A proline set in one of the target's helices is the landmark of this site, with side chains from both helices of the binder gathered around it. The target is subunit D of bacterial 1,2-phenylacetyl-CoA monooxygenase, possibly just one domain of it, and the binder is an 81-residue minibinder. All structures and binding outcomes here come from computation, and none has been measured.

Target sequence: MDSIPVISEPLAERMARRRDSAYPALWDLLDQVKDPEIPVLSLWDLGVLQDIVVADQTVLVTITPTYSGCPALREMQQDIDSVLIAAGYAKVEIATQLAPAWSTEMISEKGRQQLLDYGIAPPVSRRGQPICCPRCASPKTQLISQFGSTACKALYCCEHCAEPFDYFKCL

Starting binder sequence: DERRRRREFIRMIIRLYFRIREFINEEFKSYVRDFMRRNRGDNEEKRRKLAEINAVFYDFNEIFDLLEKIMMMIIEEIERQ

Folding the sequences together gives this model.
Amino acid sequence: MDSIPVISEPLAERMARRRDSAYPALWDLLDQVKDPEIPVLSLWDLGVLQDIVVADQTVLVTITPTYSGCPALREMQQDIDSVLIAAGYAKVEIATQLAPAWSTEMISEKGRQQLLDYGIAPPVSRRGQPICCPRCASPKTQLISQFGSTACKALYCCEHCAEPFDYFKCL
Amino acid sequence: DERRRRREFIRMIIRLYFRIREFINEEFKSYVRDFMRRNRGDNEEKRRKLAEINAVFYDFNEIFDLLEKIMMMIIEEIERQ
């Protein structure tokens, strides 16, 4: 019954805000701001960048962190500010969205592919789906540790090609 | 100025933390790769060694989680002045 793809409601709402924005150049400009841990992945594709509005010559950027207390949040804020100031925007404010909290459903389809290309297995859409090797696509993978290099990752290894890889797990 | 220098220092500390953590993760991955290539079958010795690998990885990540919390406490104090 699930032959029709369904984009999550949080992702669909975020996509609509960007699509309908009066400031498409600002969204495009912030595509250069990347996650410090996964440098191929923009804050937009990760789901951290939620909204951009301009009021009274102030650019207000709304972000949602992937988990509470993340050290990368400060760097993300500094990078957003630096990019906008360098582009000539004099006043920048960055707000942190408390609700809805970030979830893996906010990751864009491009972001999921970028994770794969980087060697990280993206979060599975449905419980029970196999976690496939990002190198060879084999579903025969083995959990090595629930505790990966960060709170958001687990360590797996492919039984087919013997390559270890990170899995971007649901929090 | 002093505030700019402070922000740059904090950025450097956070980047260093992530680089060290990534380095350790890559070393563990290299170890796991070699182990899995040598141990293609399923046997009791493999299971015992996997439990040891998981325990070591768990311990390192517990240390890094604590270090992360301490780092953020120090950063918050620096920002307070």

At one end of the site, the target's Pro71 lies near its charged Arg74, Glu75 and Asp79. At the other, target strands and loops present Phe147, Leu155, Cys157 and the acidic Glu163 and Asp166. Each design makes one mutation in the template, meaning the best binder so far, which at first is the starting sequence.

Is mutating the binder's Arg33 to His, in the first helix, good or bad for binding?

Result: Bad, by prediction, so the template keeps Arg33. Histidine still rests against the target's Glu163 and Pro164 and adds a hydrogen bond to the backbone of Ala162. However, Glu163 loses its salt bridges to both position 33 and the binder's Arg37. A short, mostly neutral side chain is probably a poor substitute beside this acid.

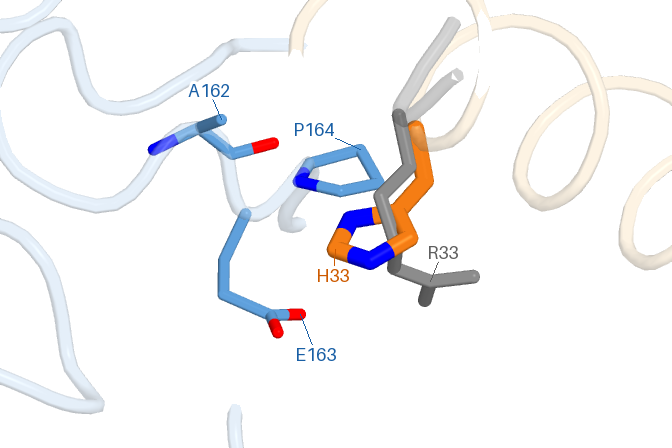
Arg33 to His beside the target's Ala162, Glu163 and Pro164, with the old side chain gray, the new one orange and target residues blue. These views use one predicted model apiece and draw its polar contacts as dashes; the text counts only contacts that most of the models share.

Phe18 to Lys, in the binder's first helix: keep or toss?

Result: Toss; predicted binding worsens. The phenylalanine ring lies against the target's Glu37, Pro71 and Ala72, and lysine trades all of that for a salt bridge with Glu75. The binder's Arg11 also loses its hold on the target's Glu75 and its hydrogen bond to Gln78. The new charge pair seems not to repay what it displaces.

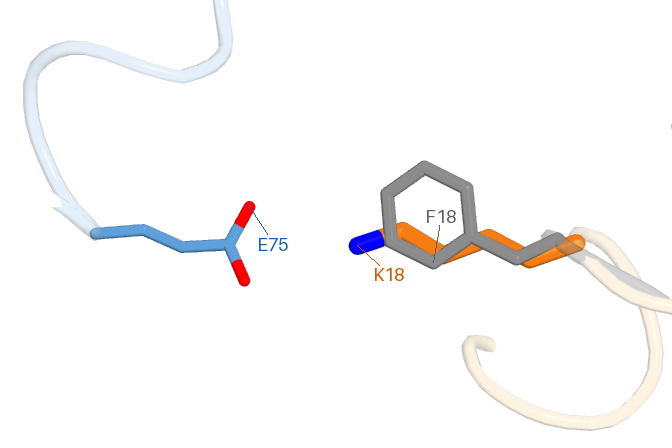
Phe18 to Lys with the target's Glu75, the old binder overlaid on the new pose.

True or false: a design with Glu79 to Asp, in the binder's second helix, would outperform the template?

Result: False, the two are predicted to tie, and Glu79 stays. Either acid forms a salt bridge with the target's Arg74, so this pairing appears to tolerate a side chain one carbon shorter.

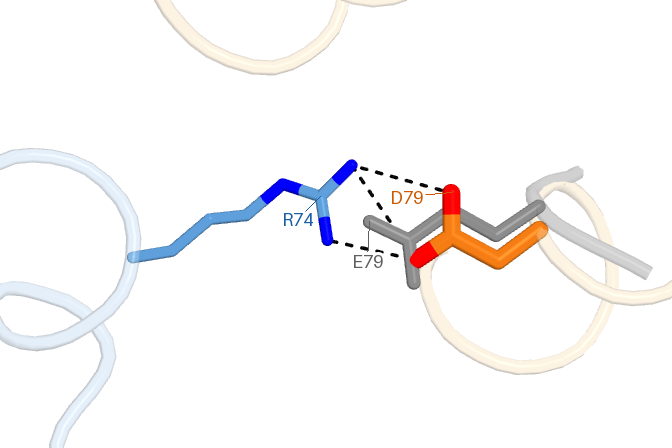
The binder's Glu79 to Asp beside the target's Arg74.

Does the binder gain or lose affinity with Glu22 to Gln, in its first helix?

Result: Neither; computed affinity is about the same, and the template stands. The glutamate only grazes the target's Ser149, and glutamine makes no lasting contact. With no salt bridge to the target at stake, removing the charge plausibly matters little.

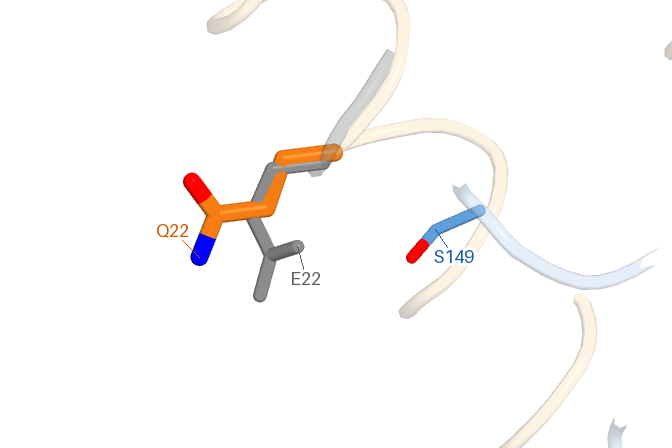
Glu22 to Gln near the target's Ser149.

Is Val32 to Tyr, in the binder's first helix, good or bad for binding?

Result: Bad in the model, so Val32 remains. Both side chains touch the target's Ile144 and Cys157, but contacts disappear along the second helix. The binder's Asn54 lets go of the target's Ser145, and its Asn61 loses a hydrogen bond to the target backbone at Phe147. The much larger ring may prop that helix away from the surface.

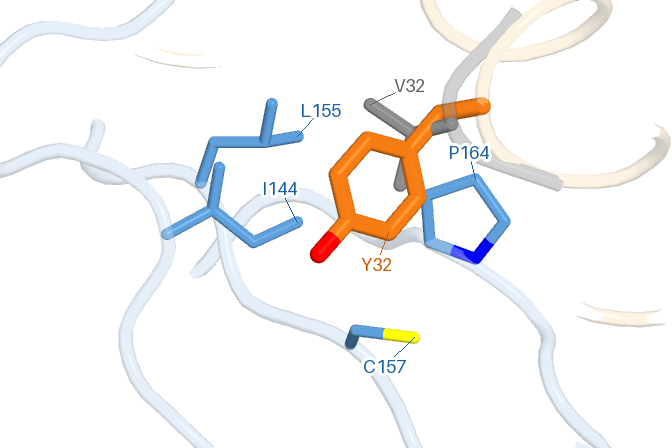
Val32 to Tyr among the target's Ile144, Leu155, Cys157 and Pro164.

Would you keep or toss Arg33 to Met, in the binder's first helix?

Result: Toss; binding is expected to weaken. Methionine keeps contact with the target's Pro164 but loses both the packing and the salt bridge with Glu163. Histidine and methionine differ greatly in shape, yet both give up this bridge and both fare worse, which suggests that the positive charge matters.

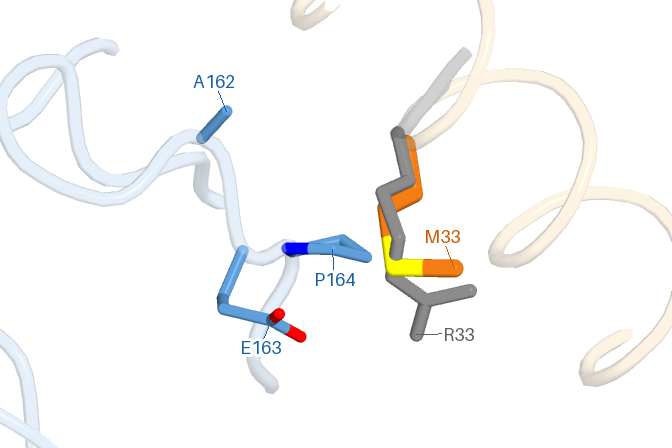
Arg33 to Met beside the target's Ala162, Glu163 and Pro164.

True or false: Phe57 to Tyr, in the binder's second helix, would give tighter binding than the template?

Result: True, it is predicted to bind better, and this design becomes the template. The ring still sits against the target's Ser145, Gly148 and Leu155, though no longer against Phe147, and it now hydrogen-bonds to the backbone of Ser149. Tyrosine is phenylalanine with a hydroxyl added, so the likely benefit is a polar anchor to the loop with most of the packing preserved.

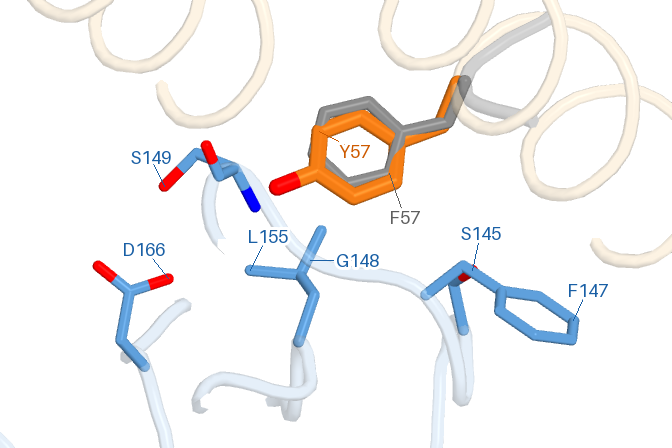
Phe57 to Tyr with the target's Ser145, Phe147, Gly148, Ser149, Leu155 and Asp166.

Does affinity rise or fall with Arg21 to Lys, in the binder's first helix?

Result: Neither; predicted affinity holds level, and Arg21 stays. Lysine preserves the hydrogen bond to the backbone of the target's Ser149 and also leans on that residue. Both side chains are long, positive hydrogen-bond donors, and either seems able to do the job.

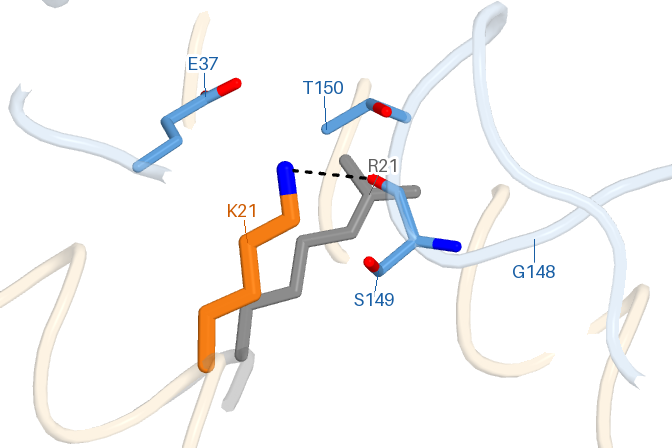
Arg21 to Lys near the target's Glu37, Gly148, Ser149 and Thr150.

With Tyr57 now in place, is the binder's second-helix mutation Glu79 to Asp one to keep or toss?

Result: Either, since modelled binding is essentially unaffected; the template retains Glu79. The salt bridge to the target's Arg74 again survives the shortening, as it does in the starting sequence.

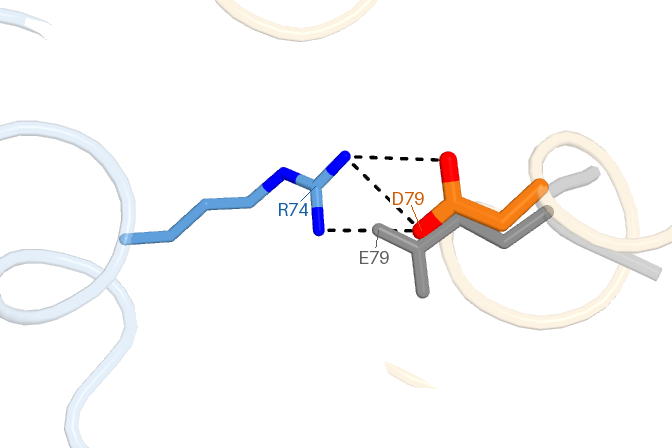
The binder's Glu79 to Asp with the target's Arg74.

Is Ile24 to Val, in the binder's first helix, good or bad for binding?

Result: Neither good nor bad, by prediction, and Ile24 remains. Neither residue makes a persistent contact with the target, so trimming one carbon here has little evident way to affect the interface.

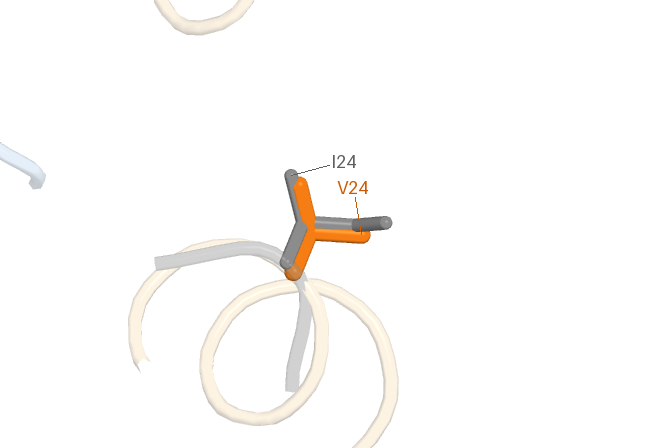
Ile24 to Val, with no target residue close enough to be drawn.

True or false: a design with Asn61 to Lys, in the binder's second helix, would outperform the template?

Result: False, the model has them level, and Asn61 stays. The hydrogen bond to the backbone of the target's Phe147 gives way to packing against that residue. Meanwhile the binder's Arg21 leaves the target's Ser149 backbone for a salt bridge with Glu37. These exchanges may roughly cancel.

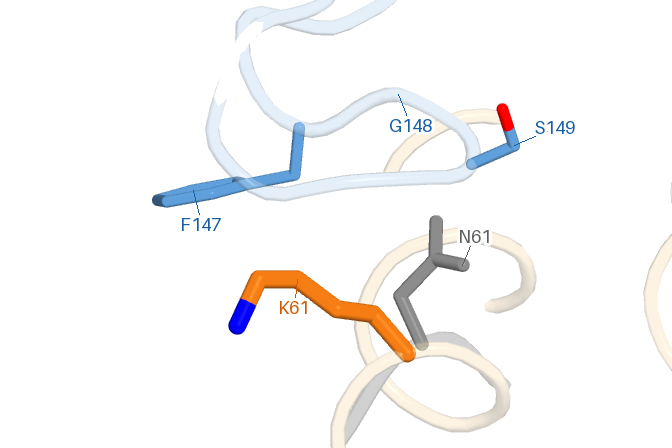
Asn61 to Lys beside the target's Phe147, Gly148 and Ser149.

Does the binder gain or lose affinity with Phe18 to Met, in its first helix?

Result: Neither; expected affinity is much the same, so Phe18 stays. Methionine loses the target's Pro71 but still covers Glu37 and Ala72. Unlike lysine, it is uncharged, and it seems to supply enough nonpolar surface to stand in for the ring.

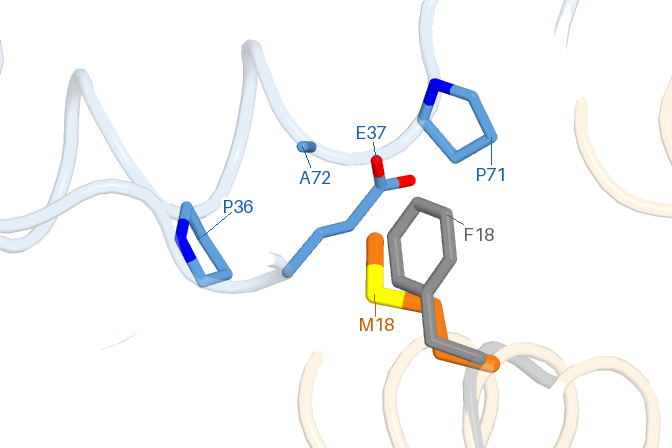
Phe18 to Met with the target's Pro36, Glu37, Pro71 and Ala72.

Is Tyr17 to Trp, in the binder's first helix, good or bad for binding?

Result: Good, in the prediction, and the new template carries Trp17 along with Tyr57. Neither the old ring nor the new one has a stable contact with the target, so direct contacts do not explain the gain. Elsewhere, the binder's Asn25 acquires a hydrogen bond to the target's Asp166. The larger ring might adjust how the helices sit, but that is conjecture.

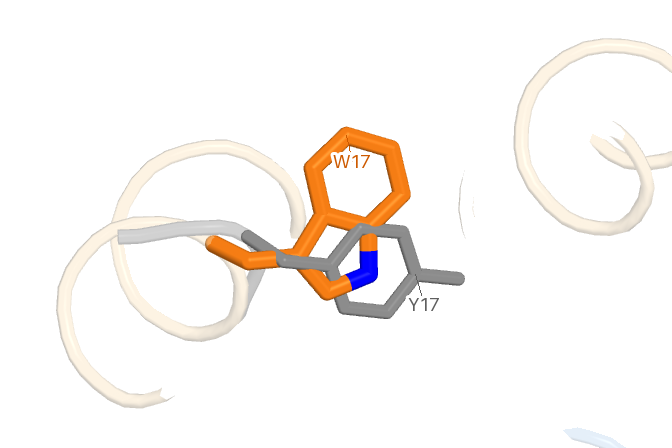
Tyr17 to Trp, with no target residue near enough to appear.

Phe18 to Ile, in the binder's first helix: keep or toss?

Result: Either; computed binding hardly moves, and the template keeps Phe18. In this template the ring touches the target's Pro36, Glu37, Pro71 and Ala72, and isoleucine reaches all but Pro71. The binder's Arg40 also loses a hydrogen bond to the target backbone at Glu159, without apparent cost. As with methionine, a nonpolar side chain seems sufficient even without a ring.

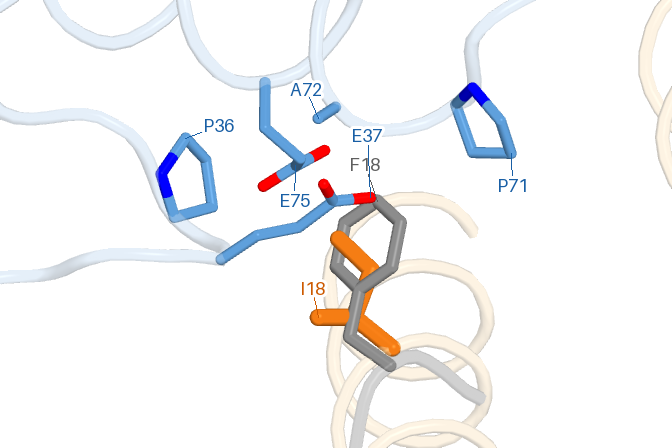
Phe18 to Ile among the target's Pro36, Glu37, Pro71, Ala72 and Glu75.

True or false: Phe28 to Val, in the binder's first helix, would improve on the template's binding?

Result: False, it is predicted to underperform, so Phe28 remains. Phenylalanine presses against the target's Leu155, which the shorter valine scarcely reaches, and that lost hydrophobic contact is the simplest explanation. Other shifts make the cause less certain. The binder's Arg11, Met36 and Glu68 gain contacts with the target's Glu75, Ala162 and Tyr67, respectively, while its Ile14 and Arg40 lose theirs with the target's Glu75 and Glu159.

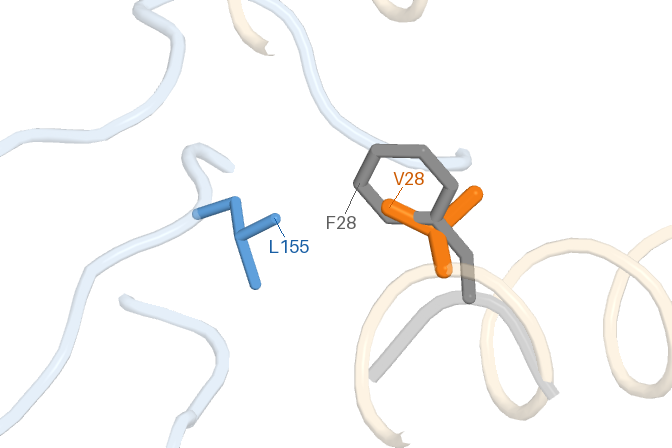
Phe28 to Val beside the target's Leu155.

Does the binder gain or lose affinity with Phe18 to His, in its first helix?

Result: It loses predicted affinity, and Phe18 stays. Histidine keeps contact with the target's Glu37, Pro71 and Ala72, drops Pro36 and hydrogen-bonds to Glu75, which loses its salt bridge to the binder's Arg11. Lysine disrupts the same bridge, whereas methionine and isoleucine leave it intact. A reasonable inference is that a polar side chain here competes with Arg11 for its partner.

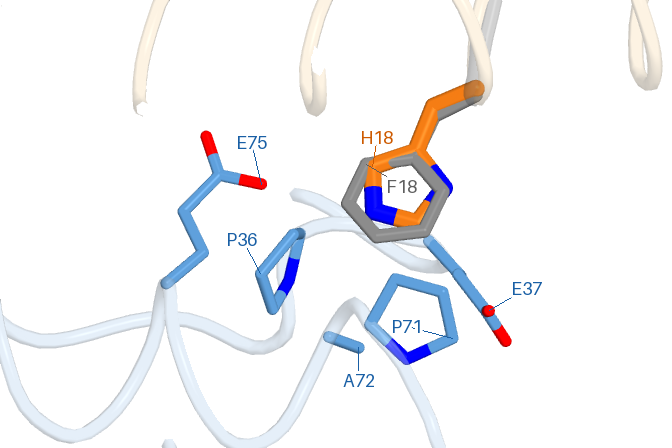
Phe18 to His among the target's Pro36, Glu37, Pro71, Ala72 and Glu75.

The best design overall combines Phe57 to Tyr with Tyr17 to Trp. It is predicted to bind better than the starting binder, and its interface is modelled with confidence.

Final binder sequence: DERRRRREFIRMIIRLWFRIREFINEEFKSYVRDFMRRNRGDNEEKRRKLAEINAVYYDFNEIFDLLEKIMMMIIEEIERQ

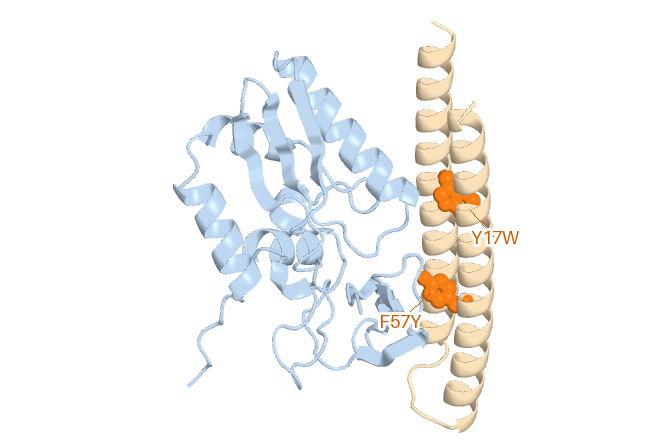
The whole final complex, with the target pale blue, the binder pale orange and the mutated side chains Trp17 and Tyr57 as orange spheres.

Around the target's Pro71, the predictions favor a binder with nonpolar cover, supplied here by Ile14, Phe18, Met71 and Met72. Methionine or isoleucine serves about as well at position 18. Complementary charges border this patch: the binder's Arg11 and Arg15 meet the target's Glu75 and Asp79, and either acid at binder position 79 meets the target's Arg74.

Across the target's strands and loops, the favored binder has a large hydrophobic residue at 28 to reach Leu155, a compact one at 32 against Cys157, and arginine at 33 to pair with Glu163. The binder's Asn25 and Lys29 engage the target's Asp166, though no mutation tests them. Tyrosine at binder position 57 combines packing with a backbone hydrogen bond, and tryptophan at 17 is preferred for reasons that seem indirect. The binder changes that the predictions advise against are lysine or histidine at 18, a small residue like valine at 28, a bulky one like tyrosine at 32, and loss of the positive charge at 33.